# A nanobody against an oxidized purine nucleoside triphosphate hydrolase

The surface covered by this nanobody combines an exposed loop bearing hydrophobic side chains with a neighbouring cluster of aromatic residues, bordered by polar and charged groups. It belongs to an oxidized purine nucleoside triphosphate hydrolase from the Patescibacteria group.

Target sequence: MRPVTLCFLVKDNKVLLAIKKRSLSGFNVAIGKWNGVGGKVDSGETIKAAAVREISEEIGVKTDEKNLEKVGNIKFYFKDKSEWNQEVHIFLVRDWLGDPKESEEMMPKWYSHDEVPFEDMWQDDKHWLPMVLAGKKVEGRFDFINEGSQIDGFDIREI

Starting nanobody: QWQLVESGGGLVQAGGSLRLSCTASGRTSRIPMMGWYRQTAGNEREWVAYIINNGFIIYADSVKGRFTISRDNAKNTVYLQMNSLKPEDTAVYYCAALLELAGFPVGVPPKISWGQGTPVTVSS

This is the structural model for those sequences.
Amino acid sequence: MRPVTLCFLVKDNKVLLAIKKRSLSGFNVAIGKWNGVGGKVDSGETIKAAAVREISEEIGVKTDEKNLEKVGNIKFYFKDKSEWNQEVHIFLVRDWLGDPKESEEMMPKWYSHDEVPFEDMWQDDKHWLPMVLAGKKVEGRFDFINEGSQIDGFDIREI
Amino acid sequence: QWQLVESGGGLVQAGGSLRLSCTASGRTSRIPMMGWYRQTAGNEREWVAYIINNGFIIYADSVKGRFTISRDNAKNTVYLQMNSLKPEDTAVYYCAALLELAGFPVGVPPKISWGQGTPVTVSS
């Protein structure tokens, strides 16, 4: 199962989200969605190294692997598209250098935990992100059908 | 079940204008992202402009300042106003829509619904 990274910078009861404004290749499934920062783990790269790299690339801040607090491990299963199956490694980050910066593709914004814009996020996030922001660690799975357009079911549990 | 229906193409002299429109006929739910691609003979489709529900608008560099995309969300209709047309703008123009996914499938190519295409010819 393909590993992917997802990181949330947190401070003072706020979480940093970024919205993808543009893709250089045109249409992209992530455009217009608020999310944490992250992506694929490159060949020969550790999961934590990929997380640090993606944070720098997407919002321009520097952090260290030791500042990544693992808070989640969620498996995505796509019934009609099993080649999309992925394991999402979720980290909180509380320490970094620099300020999050808007780029050509990404716009970062701080949200209070009670103002997280779930309606403009991926549909799964409302089922686990509040637990993580409340200090819990999570594990589980989501099952998607209809070429990824619909959640068929999920199991999310505190660990 | 539903389809993209384009109109507004045709023949125009260089420096002229055309307005393309595209409606997601038979769909009642909002489409998060709509836009336009174009294709010349022997080449890949290239994106031209797109607009998303949160108001972001992106243009290809070759059309920036000449083309304007707009959207009527209530009708699931997107428009492309093409001004100062050049012979290089000659192509088949395709309406494109990106349907919403429920989860974040990192690295997945978009599933694009395509219109039939509308030819645009700009004579010199």

All structures and binding outcomes here are predicted, not measured. Numbering is sequential along each chain and follows no antibody scheme. Each step makes replacements in the incumbent, the best binder so far, and only improvements are carried forward.

## G to V at 103, P to M at 105

The first step changes CDR3: G to V at position 103, which grazes target F76, W122 and F144, and P to M at position 105, which rests on target F78 and W84. Together they lower predicted affinity. No reliable pose emerges. Losing glycine's flexibility or proline's constraint may reshape the loop.

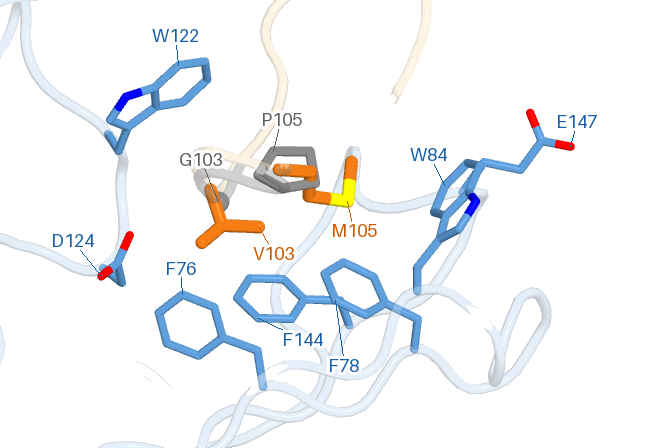
Replacements V103 and M105 near target F76, F78, W84 and W122, with old side chains gray, new ones orange and target residues blue. Each close-up shows one of several predicted models, with close polar atoms joined by dashes; the discussion ignores those that don't recur across predictions.

## E to R at 100, V to A at 108

E to R at position 100 replaces the salt-bridge partner of target K33, while V to A at position 108 shortens a side chain touching target W84. Neither variant nor incumbent is the clearly better predicted binder. In a different pose, R100 pairs with target E147 and both new residues touch W84, perhaps offsetting the lost bridge.

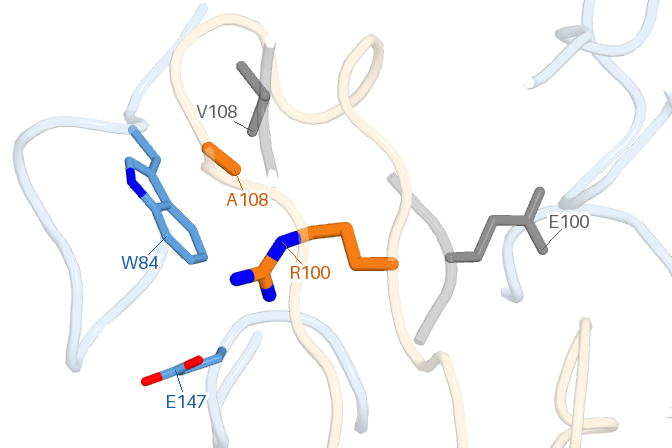
Replacements R100 and A108 near target W84 and E147, with the old binder superposed on the new pose.

## L to V at 98, P to N at 105

L to V at position 98 trims a contact with target F27 and V29, and P to N at position 105 puts an amide beside target F78 and W84. The pair is likely detrimental to modelled binding. The binder cannot be placed confidently, possibly because both replacements reduce hydrophobic contact.

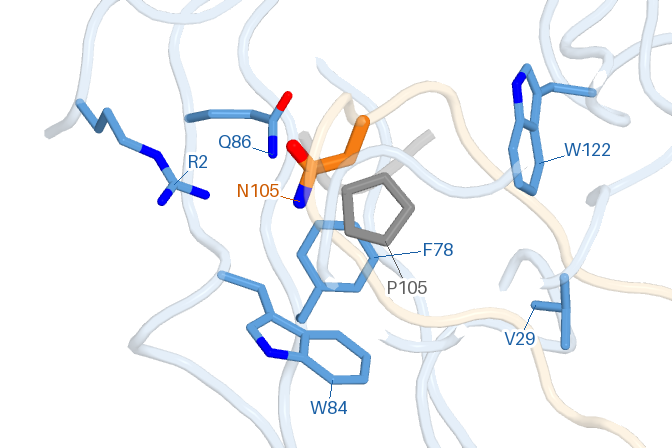
Replacement N105 near target F78, W84 and Q86.

## L to R at 99, P to E at 109

L to R at position 99 and P to E at position 109 add charges where CDR3 has no steady target contact. Taking them on improves predicted binding, and the variant becomes the incumbent. R99 only grazes target V29 and E147, and E109 makes no steady contact. Binder P110 moves from target F27 to V29 and W84, suggesting an effect on loop shape.

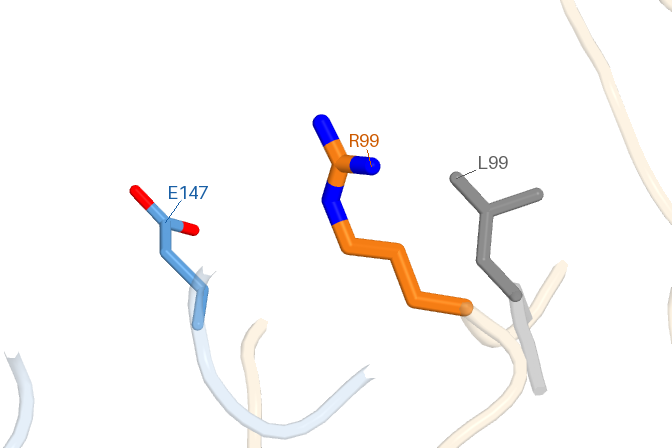
Replacement R99 near target E147.

## I to E at 58, A to L at 102

I to E at position 58 alters a CDR2 contact with target K21. A to L at position 102 enlarges a residue whose backbone hydrogen-bonds to target Q123 and G148. The variant loses much predicted affinity and has no dependable pose, leaving the responsible replacement unidentified.

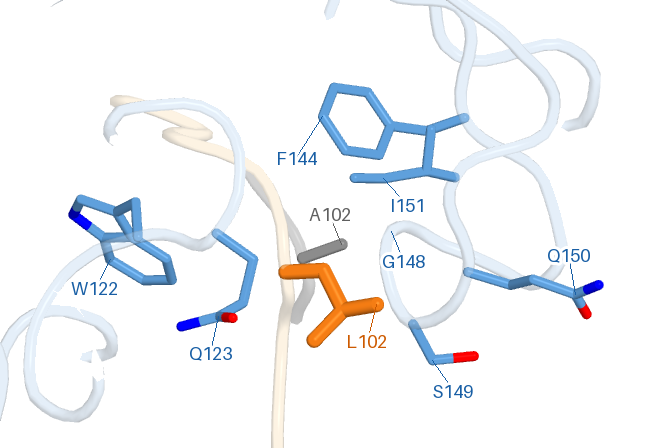
Replacement L102 near target Q123, F144 and G148.

## F to P at 56, G to K at 103, P to K at 105

F to P at position 56 removes a ring touching target I19, while G to K at position 103 and P to K at position 105 affect residues facing the target's aromatic cluster. Versus the incumbent, the variant is predicted to bind far worse. No convincing pose remains, plausibly because burying charges is costly or proline distorts CDR2.

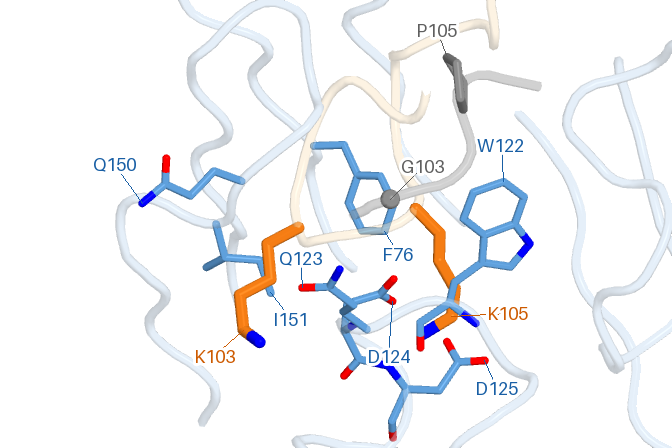
Replacements K103 and K105, superposed on the earlier pose, near target F76, W122 and D124.

## Y to F at 50, V to I at 108

Y to F at position 50 removes a hydroxyl bonded to the backbone of target K21, and V to I at position 108 enlarges a residue touching target W84. Predicted affinity is about unchanged. F50 retains target F27 and I31, and I108 additionally reaches target R2. The ring may matter more than its hydroxyl.

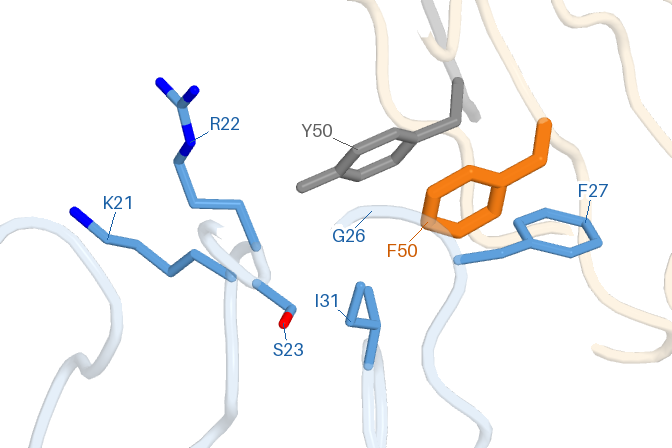
Replacement F50 near target K21, F27 and I31.

## E to A at 109

E to A at position 109 removes a carboxylate with no steady target contact. Of the two designs, the incumbent is by far the better predicted binder. The variant lacks a reliable pose, which direct contacts do not explain; glutamate may support the conformation of CDR3.

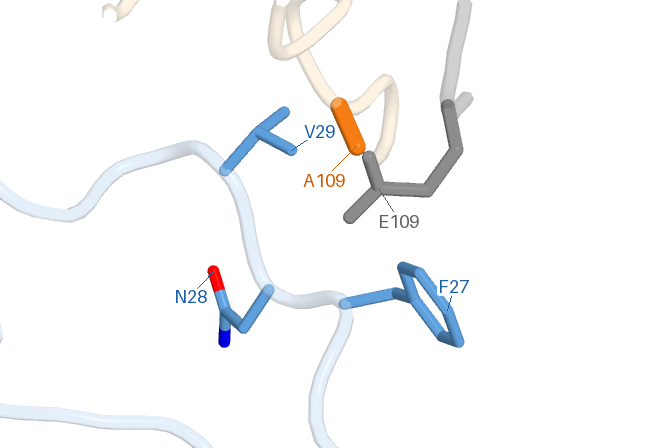
Replacement A109 near target F27, N28 and V29.

## A to L at 102, V to T at 106

A to L at position 102, beside target Q123, F144 and Q150, accompanies V to T at position 106, which touches target V4, G39 and K40. The pair is predicted to be detrimental. L102 keeps its backbone bonds but trades target F144 for S149 and I151. T106 adds a hydrogen bond to target Q86 but loses valine's packing, perhaps a poor exchange.

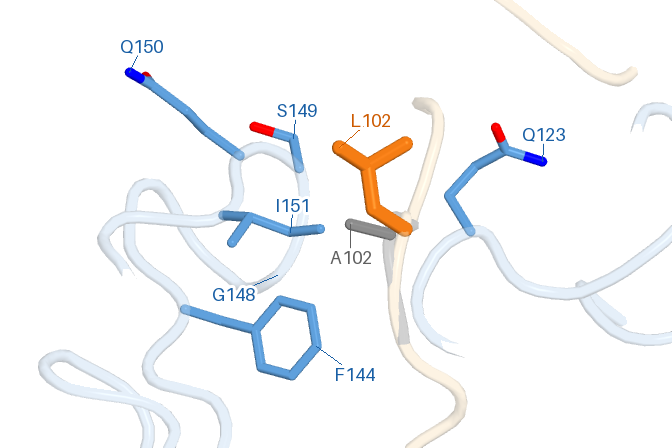
Replacement L102 near target Q123, S149 and I151.

## G to Y at 103

G to Y at position 103 adds a ring where glycine skims the target's aromatic cluster. Adopting it would leave predicted binding about the same. Y103 contacts target F76, F78, W122 and F144 and hydrogen-bonds to Q86 and G148. Contacts lost by binder I52, L98 and L101 may cancel these gains.

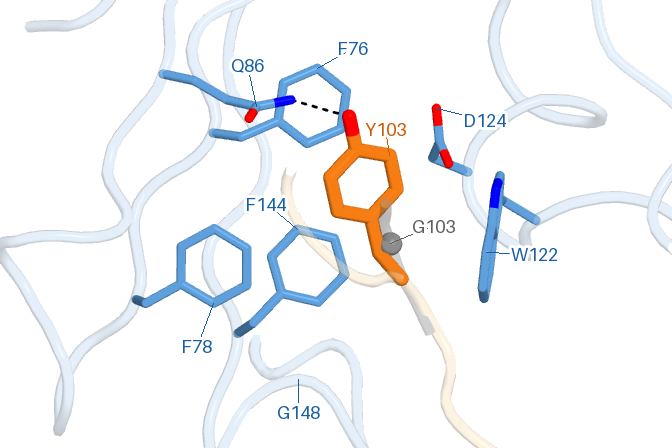
Replacement Y103 among target F76, F78, Q86, W122 and F144.

## Y to D at 50, I to Q at 52, R to D at 99

Y to D at position 50 removes a ring from target F27 and I31. It comes with I to Q at position 52, against target G32, and R to D at position 99, near target E147. The variant suffers a large loss of predicted affinity. Its placement is uncertain; lost packing and repulsion from E147 are both plausible causes.

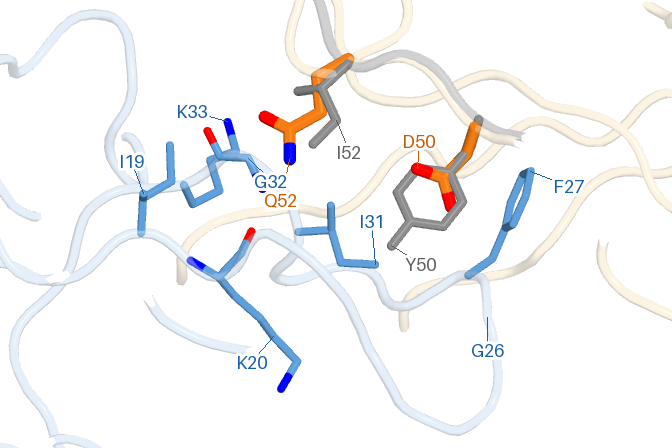
Replacements D50 and Q52, superposed on the earlier pose, near target F27, I31 and G32.

## A to R at 102

A to R at position 102 adds length and charge to the residue bonded to target Q123 and G148. The variant is expected to bind worse than the incumbent. In a changed pose, R102 enters the aromatic cluster and pairs with target D124, apparently too little to repay the loss of both backbone bonds.

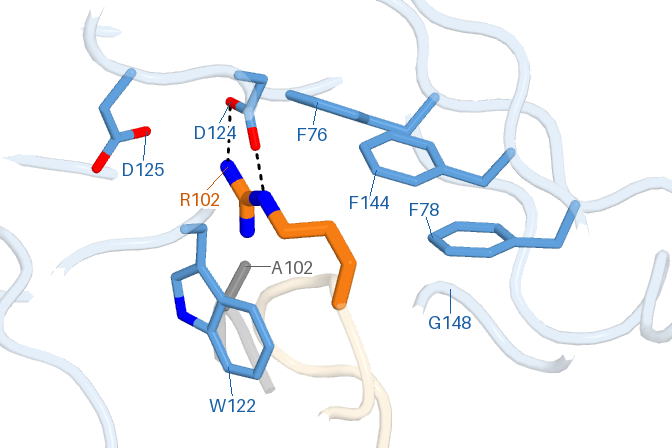
Replacement R102 near target F76, W122 and D124, with the old binder superposed on the new pose.

## M to I at 33, A to L at 102

M to I at position 33 alters a CDR1 contact with target F27 and I31, alongside A to L at position 102, beside target Q123 and F144. The pair lowers predicted affinity. I33 touches only F27, and L102 again reaches target S149 and I151. Binder W47 loses target G26, and binder L101 and P110 lose target W84, suggesting a looser fit.

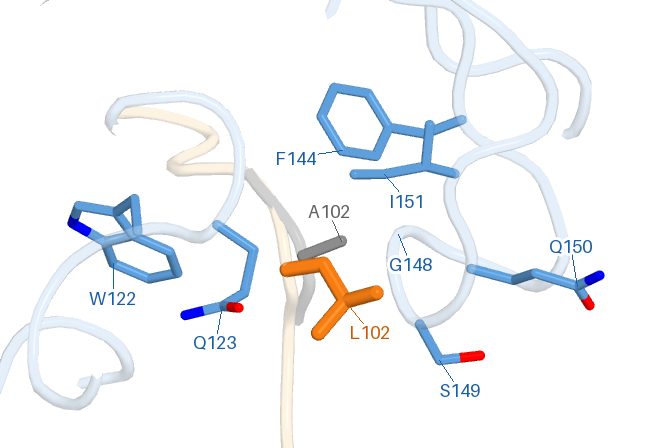
Replacement L102 near target Q123, Q150 and I151.

## M to D at 33, A to G at 102

M to D at position 33 brings charge to target F27 and I31, while A to G at position 102 removes a methyl near target F144. The incumbent is much the better predicted binder. No trustworthy pose appears, perhaps reflecting a buried carboxylate or a slacker CDR3.

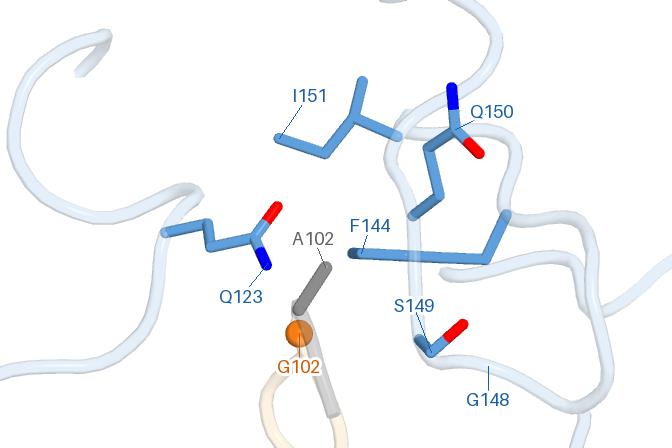
Replacement G102 near target Q123, F144 and G148.

## P to L at 105

P to L at position 105 changes the residue lying against target F78 and W84. It is likely neutral for modelled binding. Leucine keeps both contacts, although binder L101 and F104 lose some, so proline itself seems dispensable here.

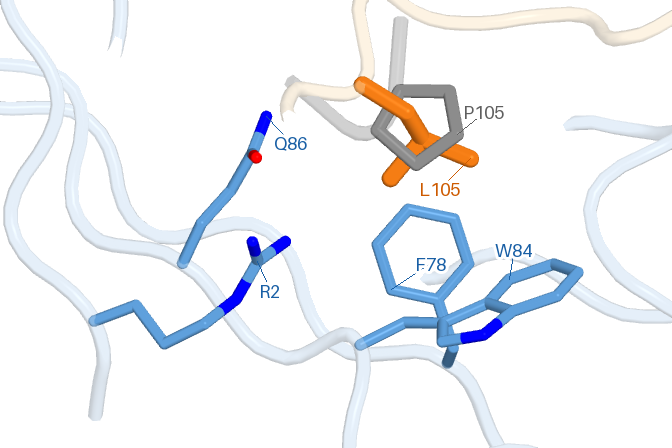
Replacement L105 near target F78 and W84.

## P to Y at 32, A to L at 102, F to P at 104

P to Y at position 32 changes a residue without steady target contact. It joins A to L at position 102, beside target Q123, and F to P at position 104, which touches target V29, A30 and W122 and bonds to Q86. Taking on all three improves predicted binding, giving a new incumbent.

Y32 hydrogen-bonds to the backbone of target I31 and rests against K33. L102 keeps its backbone bonds, and P104 meets target F76 and W122. Since L102 previously appeared in losing variants, its partners may supply the gain, but none is isolated.

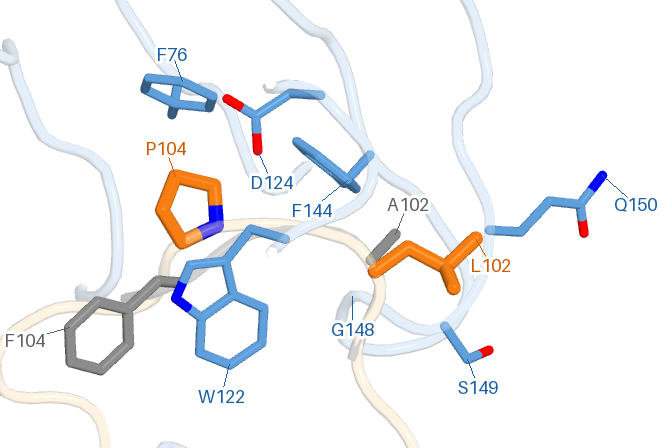
Replacements L102 and P104 near target F76, W122 and S149.

## M to S at 33, L to S at 102, V to I at 106

This step combines M to S at position 33, against target F27; L to S at position 102, against target Q123 and S149 to I151; and V to I at position 106, against target V4 and G39. The variant loses predicted affinity. S102 keeps the backbone bonds and I106 the packing, but S33 scarcely reaches F27 and S102 loses I151, so reduced hydrophobic contact may be responsible.

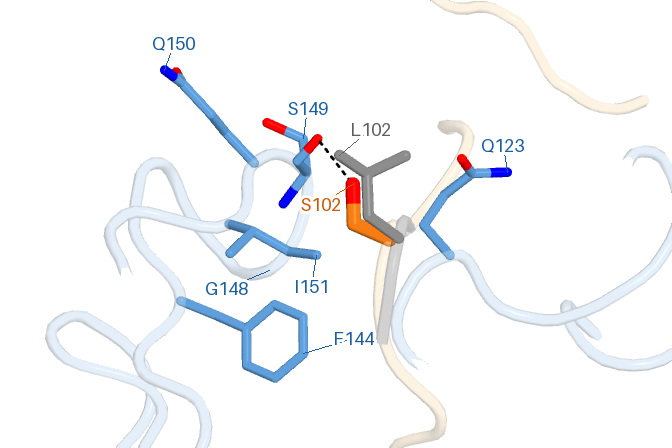
Replacement S102 near target Q123, G148 and S149.

## M to I at 33

M to I at position 33 now comes alone, where methionine touches only target F27. The variant is predicted to bind better and replaces the incumbent. I33 keeps F27, while binder Y50 and V106 gain hydrogen bonds to target G26 and R2, respectively. The branched side chain may seat the binder better, though its earlier loss alongside L102 suggests a dependence on context.

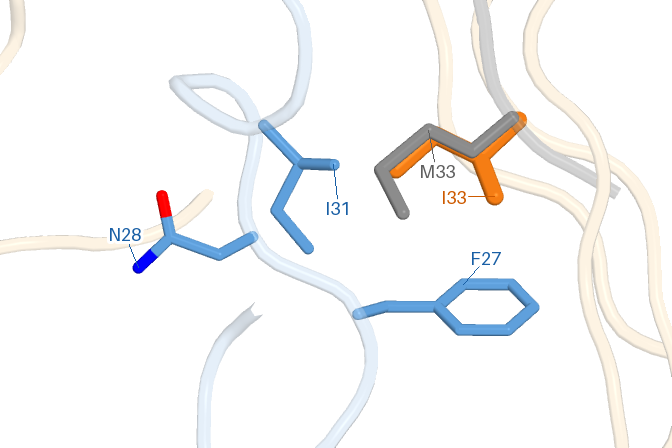
Replacement I33 near target F27, N28 and I31.

## The resulting interface

The best design carries Y32, I33, R99, L102, P104 and E109. It is predicted to bind far better than the start, with moderate confidence in the modelled interface.

Final sequence: QWQLVESGGGLVQAGGSLRLSCTASGRTSRIYIMGWYRQTAGNEREWVAYIINNGFIIYADSVKGRFTISRDNAKNTVYLQMNSLKPEDTAVYYCAALRELLGPPVGVEPKISWGQGTPVTVSS

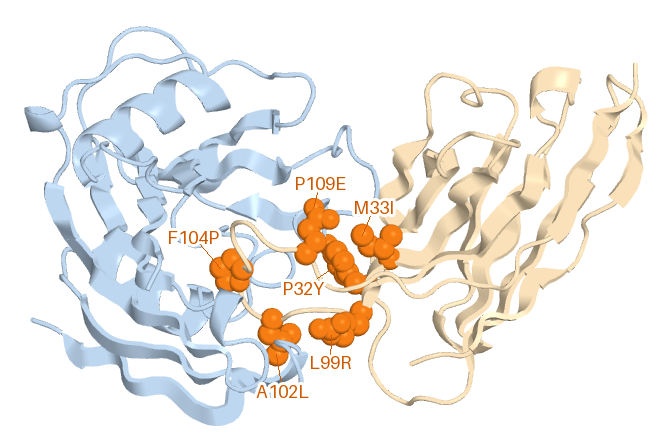
The final complex, with the target pale blue, the binder pale orange and side chains differing from the start as orange spheres.

The predictions favor surrounding target F27 with hydrophobic and aromatic side chains, here binder I33, Y37, Y50, L98 and I112, with Y32 bonding to the target backbone nearby. In CDR3, they favor a nonpolar residue at 102 that preserves the backbone bonds to target Q123 and G148, and nonpolar residues at 104 to 106 against target F76, W122 and V4. They also favor retaining R99, which ultimately pairs with target E147, and E109, despite its lack of steady contact.

Arginine at 102 and alanine at 109 are individually disfavored. Combinations placing acids beside target F27 or lysines against the aromatic cluster are also best avoided, and extra contacts alone, as with binder Y103, need not improve predicted binding.